# Antibody variants at the surface of a Sorangium YdhG-like protein

The binder covers a surface of strands and loops on a YdhG-like domain-containing protein from Sorangium. Two tryptophans, an isoleucine and a phenylalanine lie there among polar and charged side chains.

Target sequence: MSEDPAVAALLSEYPPAAQQLTLRVRKLLLRIIPDVHEHVFPGWRIISFRMGDAQKHQICWLAPQRFGVNLGFEHGAELPDPGGLLTGDAKRARNVHIRSAKDVDVAKIAALVAAAVELRRDR

Starting antibody Fv: VH: QITLKESGPTLVKPTQTLTLTCTFSGFSLSSSLIQVSWIRQPPGKALEWLALIDYDDGKENNPSLKSRLTVTKDTSKNQVVLTMTNMDPVDTATYYCARSRYPDDDNYWGQGTLVTVSS VL: DIQMTQSPSSLSTSVGDRVTITCRASQGIDEEVAWYQQKPGKAPKLLIYEASNLASGVASRFSGSGSGTDFTFTISSLQPEDVATYFCQQLYYTPYTFGQGTKLEIK

Here is the predicted structure of the unmutated complex.
């Protein structure tokens, strides 16, 4: 189980498969985001991943679902997406829908995260 | 363009049930991380958060109002409905529906509807 | 419930002055604070989200700061159109409570 009580509490609301997918992607994000800090928003039921302490440096979030997890990018509309992973109709935010272990394409996800890190540094 | 509009009775007698409908356009409540909230404001007083319903059929009610509140949605009609039982004159307020989406930079409110509770 | 204590309750100052309004949360709420402007007869308008982020289309003279329990909203140079009531709201957990408001007027 997660060492973070807030993450454990959030995930306890979801089926085990969704928990496992969320934790798998979480482990990847903690490894690849520089100076990563993790922050649970209980009201939105998400885990936010930030580069450094400031909330304005949010890179992405995980939103557990009944049958998987969504990986969200606040400025996803501005990200290059050669792998075609991003979905959504929001003004700026986009999501990657992860429904099974095969959807955890490490190389493609890491590329999106790296692009998101660079976008935040330019701001 | 995102819009929300509250509709329902403007005058309600004490003990009656209030039903308000929020009709919206320009978004779907089934889109990820959208919430529609109900908020009220008694004349000249602070805003009071009442309830929300979200994209994943999550519901939250203000515990100070306990079982008086029911919130439901009809995604196909672009509507959220608030039902509030046992109305009392202290419930006189302007009632708003509002949409938020994580991240919070897109926050849209209806114009509000004044509901007066008196005999 | 998380209480938001907003200060001052009213403020009268001059065009061009710096305005500061504070909210204190009754417990830690990280950065989960929004600031709203409300003009008479109108719905509130979001100015600041997540404590310090300027909402789209909002003038740069508005800003916010704080984390944990103490939050500050600032207008760097008051303009005539800024006459309104200002509210903070915590979004950490339900009920998403509001501060009591600060009525801002021009002398």
């Amino acid at each position: 189980m997660s060492e973070d009580p807030a993450v454990a509490a959030l995930l306890s609301e979801y089926p085990p498969a969704a928990q496992q997918l969320t934790l798998r992607v979480r482990k990847l994000l903690l490894r690849i985001i520089p100076d990563v800090h993790e922050h649970v928003f209980p009201g939105w039921r998400i885990i936010s991943f930030r580069m450094g302490d400031a909330q304005k440096h949010q890179i992405c979030w995980l939103a557990p679902q009944r049958f998987g997890v969504n990986l969200g990018f606040e400025h996803g509309a501005e990200l290059p997406d050669p792998g075609g992973l991003l979905t959504g109709d929001a003004k700026r935010a986009r999501n990657v829908h992860i429904r099974s272990a095969k959807d955890v394409d490490v190389a493609k996800i890491a590329a999106l995260v790296a692009a998101a890190v660079e976008l935040r540094r330019d701001r | 363009q995102i819009t929300l509009k509250e509709s329902g009775p403007t005058l309600v007698k004490p003990t009656q049930t209030l039903t308000l409908t929020c009709t919206f356009s320009g978004f779907s409540l089934s889109s990820s991380l959208i919430q529609v909230s109900w908020i009220r404001q008694p004349p000249g007083k602070a805003l009071e958060w009442l309830a929300l319903i979200d994209y994943d059929d999550g519901k939250e009610n203000n515990p100070s109002l306990k079982s008086r509140l029911t919130v439901t949605k009809d995604t196909s009609k672009n509507q959220v409905v608030l039902t509030m039982t046992n109305m009392d004159p202290v419930d006189t307020a302007t009632y708003y529906c509002a949409r938020s989406r994580y991240p919070d930079d897109d926050n849209y409110w209806g114009q509000g509807t004044l509901v007066t509770v008196s005999s | 419930d998380i209480q938001m204590t907003q200060s001052p309750s009213s403020l009268s100052t001059s065009v061009g002055d710096r305005v500061t309004i504070t909210c204190r949360a009754s417990q830690g709420i990280d950065e989960e604070v929004a600031w709203y402007q409300q003009k008479p007869g109108k719905a509130p308008k979001l100015l600041i989200y997540e404590a310090s982020n300027l909402a789209s289309g909002v003038a740069s003279r508005f800003s916010g700061s704080g984390s944990g329990t103490d939050f500050t909203f600032t207008i760097s140079s008051l303009q005539p159109e800024d006459v309104a009531t200002y509210f903070c709201q915590q979004l950490y957990y339900t009920p998403y409570t509001f501060g009591q408001g600060t009525k801002l007027e021009i002398k």

Binder residues are prefixed HC (heavy chain) or LC (light chain), and unprefixed residues belong to the target. Numbering is sequential along each chain. All structures and outcomes are computed predictions, untested by experiment. Each variant is compared with the baseline, the best design so far.

## The heavy-chain loops and light-chain flank

HC Pro103Ala changes a CDR-H3 proline that rests against Trp61, Glu74 and Ala93. The variant is predicted to bind about as readily as before and is not kept. Alanine retains the first two contacts, and HC Asp105 gains a salt bridge to Lys91, so the ring appears dispensable.

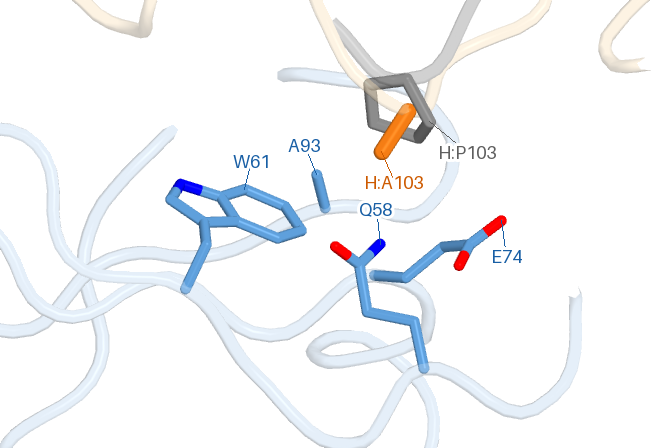
HC Pro103Ala near Trp61, Glu74 and Ala93, with the old side chain gray, the new one orange and target residues blue. Here and below, any dashes link polar atoms that lie close in one sampled model; a bond that most other predictions lack is treated as absent in the text.

HC Ser100Thr and HC Arg101Gln replace a serine touching Trp44 and an arginine that pairs with Asp89 and contacts Ala90. The modelled association is essentially unaltered, and the baseline stays. Threonine still meets Trp44, while glutamine gives up the salt bridge, which may therefore contribute little.

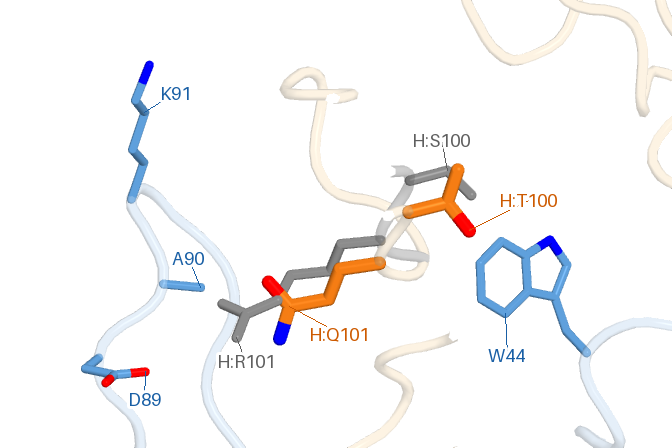
HC Ser100Thr and HC Arg101Gln beside Trp44, Asp89 and Ala90.

HC Leu33Phe and HC Tyr102Glu alter two residues lying against Trp44, Ile46 and Trp61; the tyrosine also hydrogen-bonds to Gln58. If tested, this variant should fall far behind the baseline. It cannot be placed reliably on the target. Charge against a hydrophobic patch is a plausible cause, as is crowding by phenylalanine.

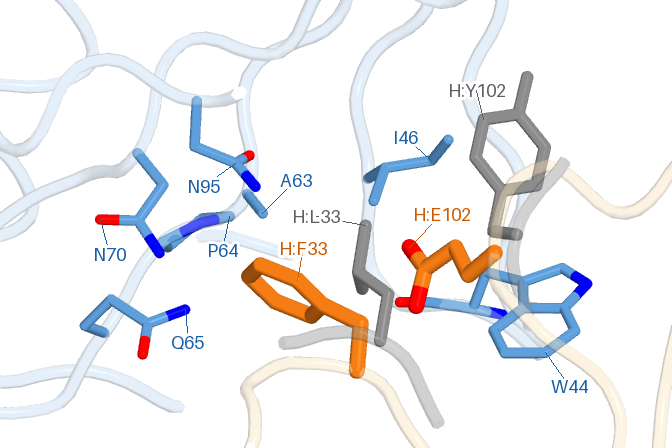
HC Leu33Phe and HC Tyr102Glu, overlaid on the baseline pose, with Trp44, Ile46 and Ala63.

HC Ser32Gly, HC Asp104Leu and LC Glu31Met replace a serine grazing Asn70 and Asn95 and two acidic residues without steady partners. The predicted change in binding is negligible, and none is retained. Methionine reaches Gln55 and LC Glu32 pairs with Arg50, evidently without net benefit. Neither new heavy-chain residue holds a contact.

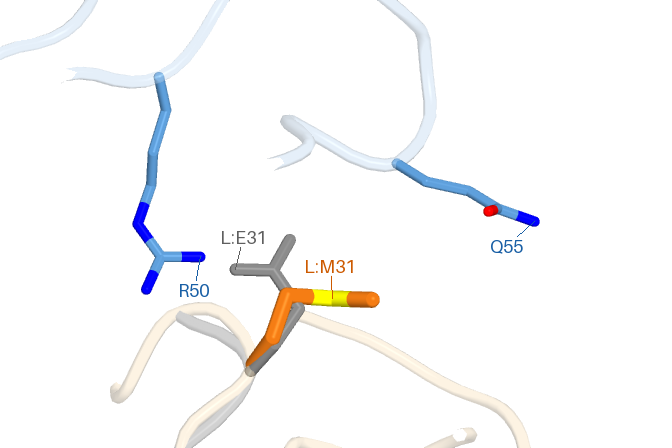
LC Glu31Met near Arg50 and Gln55, with the baseline overlaid on the variant's pose.

HC Gly58Asp, HC Tyr102Ile and LC Tyr92Ile change a glycine brushing Arg45, the tyrosine on the tryptophan patch, and a tyrosine skimming Pro42 and Gly43. The binder is expected to engage far less readily, and no dependable pose emerges. Loss of the HC Tyr102 ring may be responsible, although that change is not isolated.

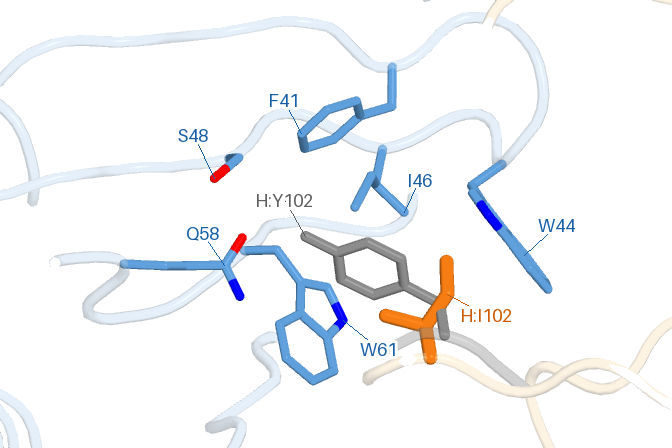
HC Tyr102Ile, overlaid on the baseline pose, among Trp44, Ile46 and Trp61.

LC Tyr92Phe removes only the hydroxyl from the residue near Pro42 and Gly43. The computed association stays about the same, so tyrosine remains. Phenylalanine settles against Phe41, and the hydroxyl seems unnecessary here.

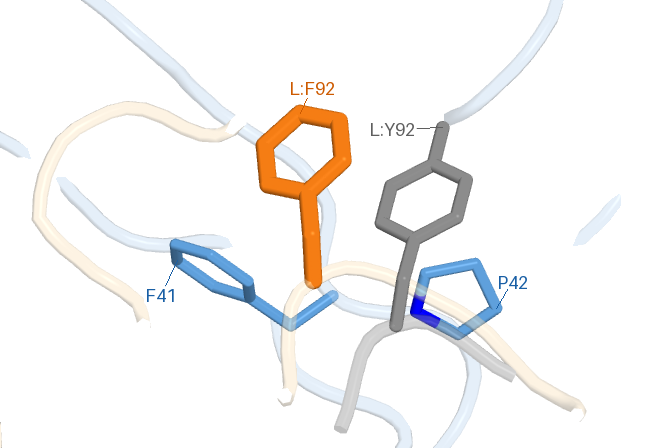
LC Tyr92Phe beside Phe41 and Pro42.

## Around Asp89, Arg45 and Phe41

HC Arg101Gln and HC Asp104Gly replace the partner of Asp89 and an aspartate with no lasting contact. In a test, the pair should come out far ahead, and it becomes the baseline. Both new residues only graze Trp44. Elsewhere, HC Ser32 gains hydrogen bonds to Asn70 and Asn95, HC Tyr55 packs against Gln65, and HC Pro103 leaves Trp61 and Glu74. Glycine permits unusual backbone angles and may, in this setting, let the loops reseat.

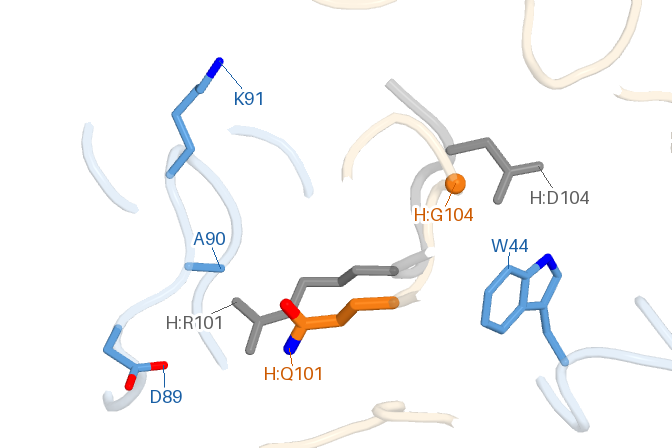
HC Arg101Gln and HC Asp104Gly near Trp44, Asp89 and Ala90.

HC Gly58Asn adds a side chain where CDR-H2 scarcely reaches Arg45. The predicted effect on binding is an increase, and the change is carried forward. Asparagine lies against Arg45, which probably outweighs the loss of the hydrogen bond between HC Ser32 and Asn95.

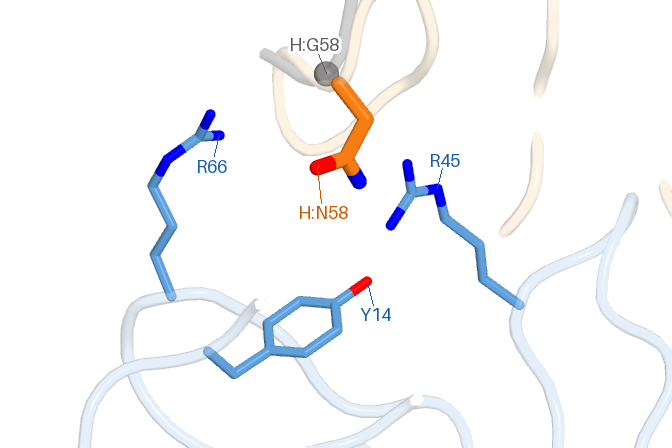
HC Gly58Asn with Tyr14, Arg45 and Arg66.

HC Gln101Arg restores arginine where glutamine lightly touches Trp44 and Ala90. The variant is modelled to bind much as before, so the baseline keeps glutamine. The Asp89 salt bridge and Ala90 packing return, and HC Asp56 meets Arg66. The ion pair may only repay the cost of shedding water. This tie points to HC Asp104Gly as the likelier source of the earlier large gain.

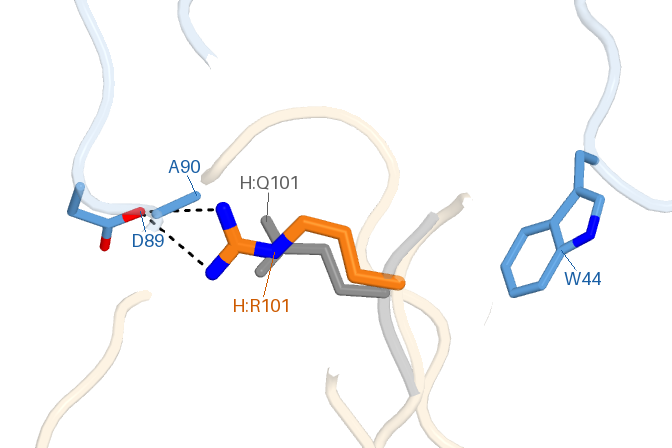
HC Gln101Arg beside Trp44, Asp89 and Ala90.

HC Gln101Arg is next combined with LC Glu32Leu and LC Tyr93Asp, at positions contacting Phe41 and Pro42, respectively. Together they strengthen the predicted association, and all three enter the baseline. Arginine again pairs with Asp89, and both light-chain positions keep their partners. LC Asp30 trades its His39 hydrogen bond for Phe41 packing and an Arg50 salt bridge, while LC Tyr49 bonds to Arg92. Leucine plausibly suits Phe41 better than a carboxylate does, but no single change can be credited.

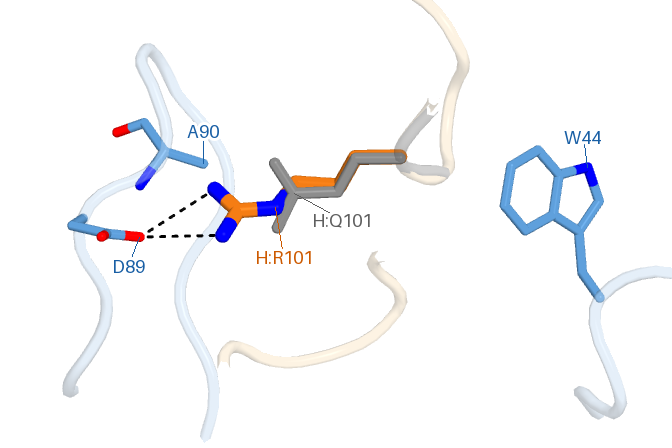
HC Gln101Arg in the combined variant, with Trp44, Asp89 and Ala90.

## CDR-H3 and its light-chain neighbors

HC Tyr102Pro replaces a ring now touching Phe41, Trp44, Ile46 and Trp61 and hydrogen-bonding to Gln55 and Gln58. With it, LC Tyr49Pro replaces the framework partner of Arg92. This variant would be expected to trail the baseline. HC Pro102 retains only Trp44, LC Pro49 has no stable contact, and HC Asp105 loses Arg92. Reduced packing or proline's backbone restrictions could be the cause.

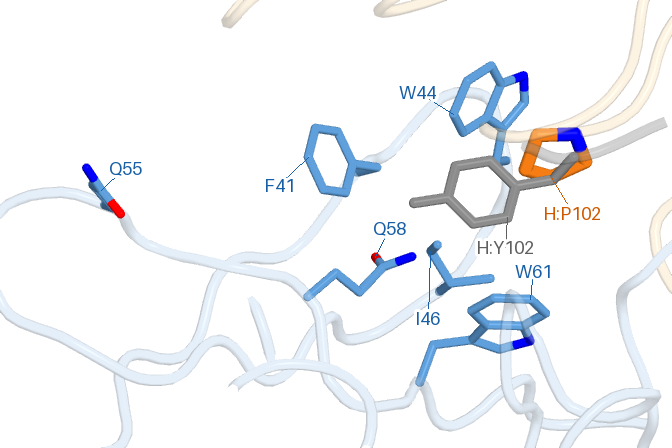
HC Tyr102Pro among Phe41, Trp44, Ile46 and Trp61.

HC Arg101Gln, HC Gly104Asp and LC Leu32Met alter the Asp89 partner, a glycine without steady contacts and the leucine on Phe41. No appreciable change in binding is computed, and the baseline stands. Glutamine brushes Trp44, aspartate brushes Ala90 and methionine keeps Phe41. Bonds to Arg92 are lost, while HC Pro103 gains Trp61 and LC Tyr92 gains His39. Any advantage of HC Gly104 thus seems to depend on context.

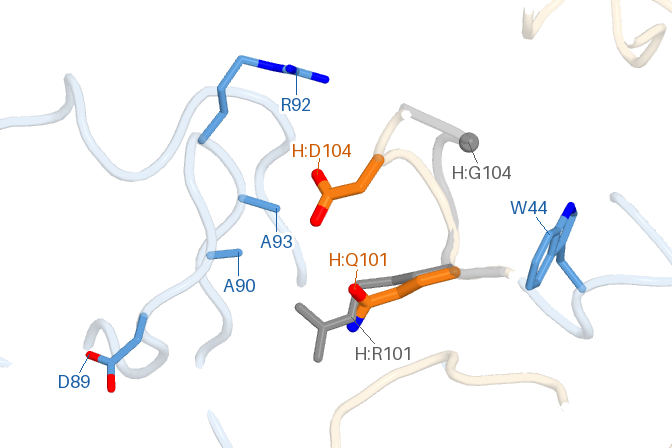
HC Arg101Gln and HC Gly104Asp near Trp44, Asp89, Ala90 and Arg92.

HC Ser31Asp and LC Ser56Met change serines just reaching Asp89 and Lys91, respectively, while LC Tyr92Val replaces a ring against Phe41 and Pro42. The binder is predicted to bind less readily. Valine keeps Phe41 and the backbone bond to Gly43 but loses Pro42. Methionine only grazes Lys91, aspartate finds no partner, and HC Arg101 loses Asp89. Both thinner packing and repulsion from Asp89 may contribute.

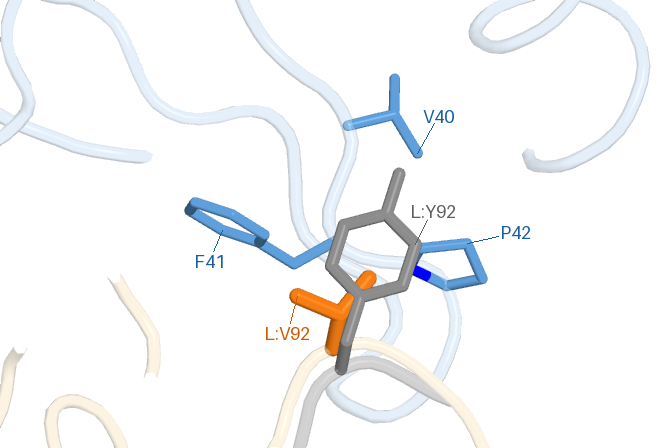
LC Tyr92Val beside Val40, Phe41 and Pro42.

## Polar contacts around the aromatic patch

HC Tyr55Gln and LC Ser56Tyr replace a ring resting on Gln65 and the serine near Lys91. Relative to the baseline, they weaken the modelled association. Glutamine holds no contact, the new tyrosine hardly reaches Lys91, and HC Asp56 loses Gln65 and Arg66. The original ring may help position CDR-H2.

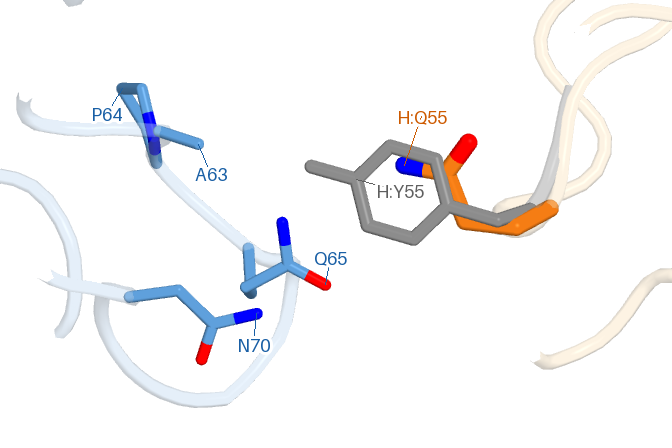
HC Tyr55Gln with Ala63, Pro64, Gln65 and Asn70.

HC Gln35Gly removes a side chain that hydrogen-bonds to the Gly43 backbone and lies against Trp44. If tested, it should finish far behind the baseline. Glycine makes neither contact, and CDR-H2 loses hydrogen bonds to Arg66. A new bond from LC Asp93 to Gly43 apparently cannot compensate, suggesting that the glutamine anchors the interface.

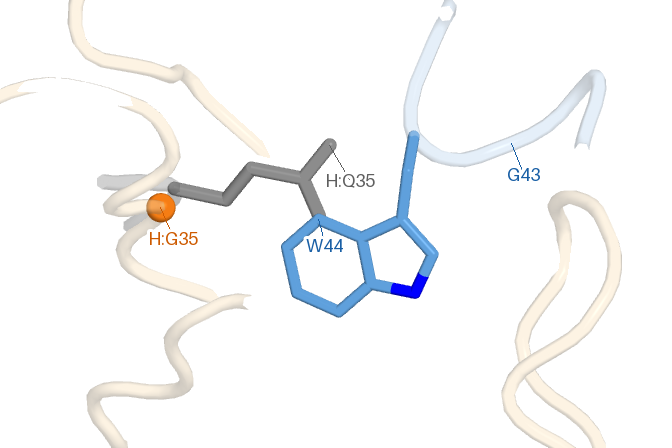
HC Gln35Gly beside Gly43 and Trp44.

HC Asp105Ser replaces the aspartate paired with Arg92. The expected change in binding is essentially none, and aspartate stays. Serine has no regular partner and LC Tyr49 also releases Arg92, while HC Pro103 regains Trp61. The Arg92 contacts appear expendable or easily offset.

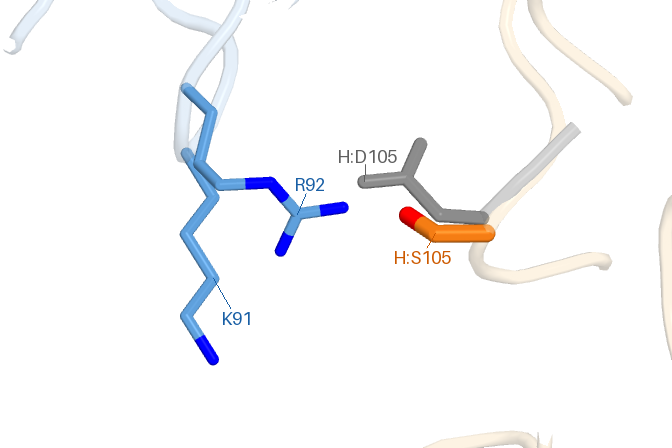
HC Asp105Ser near Lys91 and Arg92.

HC Asp56Gln, HC Tyr102Asp and LC Glu50His change an aspartate contacting Gln65 and Arg66, the tyrosine on the aromatic patch, and a glutamate bonded to Gln55 near the like-charged Glu74. The variant is predicted to bind far less readily, and its placement is uncertain. A short, charged side chain on the hydrophobic patch is a likely cause, though the other changes may contribute.

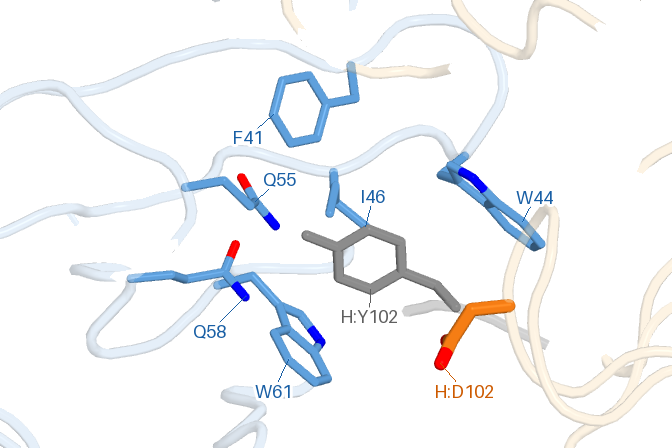
HC Tyr102Asp, overlaid on the baseline pose, among Phe41, Trp44, Ile46 and Trp61.

## The whole interface

The best design differs from the start by HC Gly58Asn, HC Asp104Gly, LC Glu32Leu and LC Tyr93Asp, and its predicted binding is far stronger.

Final sequence: VH: QITLKESGPTLVKPTQTLTLTCTFSGFSLSSSLIQVSWIRQPPGKALEWLALIDYDDNKENNPSLKSRLTVTKDTSKNQVVLTMTNMDPVDTATYYCARSRYPGDDNYWGQGTLVTVSS VL: DIQMTQSPSSLSTSVGDRVTITCRASQGIDELVAWYQQKPGKAPKLLIYEASNLASGVASRFSGSGSGTDFTFTISSLQPEDVATYFCQQLYDTPYTFGQGTKLEIK

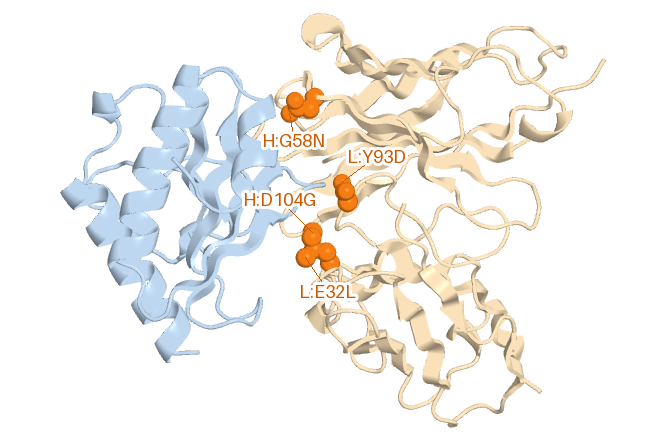
The final complex, with the target pale blue, the binder pale orange and side chains differing from the start as orange spheres.

The predictions favor glutamine at HC 35, bonding to the Gly43 backbone, and tyrosine at HC 102, covering Phe41, Trp44, Ile46 and Trp61, with HC Leu33 alongside. The evidence for glutamine is direct, whereas the tyrosine is only ever replaced together with other residues. Around this core, they favor asparagine at HC 58 against Arg45 and, less certainly, aromatic rings at HC 55 and LC 92. A nonpolar LC 32 together with LC Asp93 also does well, as does glycine at HC 104 in some settings.

The salt bridges to Asp89 and Arg92 appear optional. The changes to avoid, on these predictions, are removing the HC 35 side chain, placing acidic residues, isoleucine or proline at HC 102, and replacing the flanking rings with smaller side chains.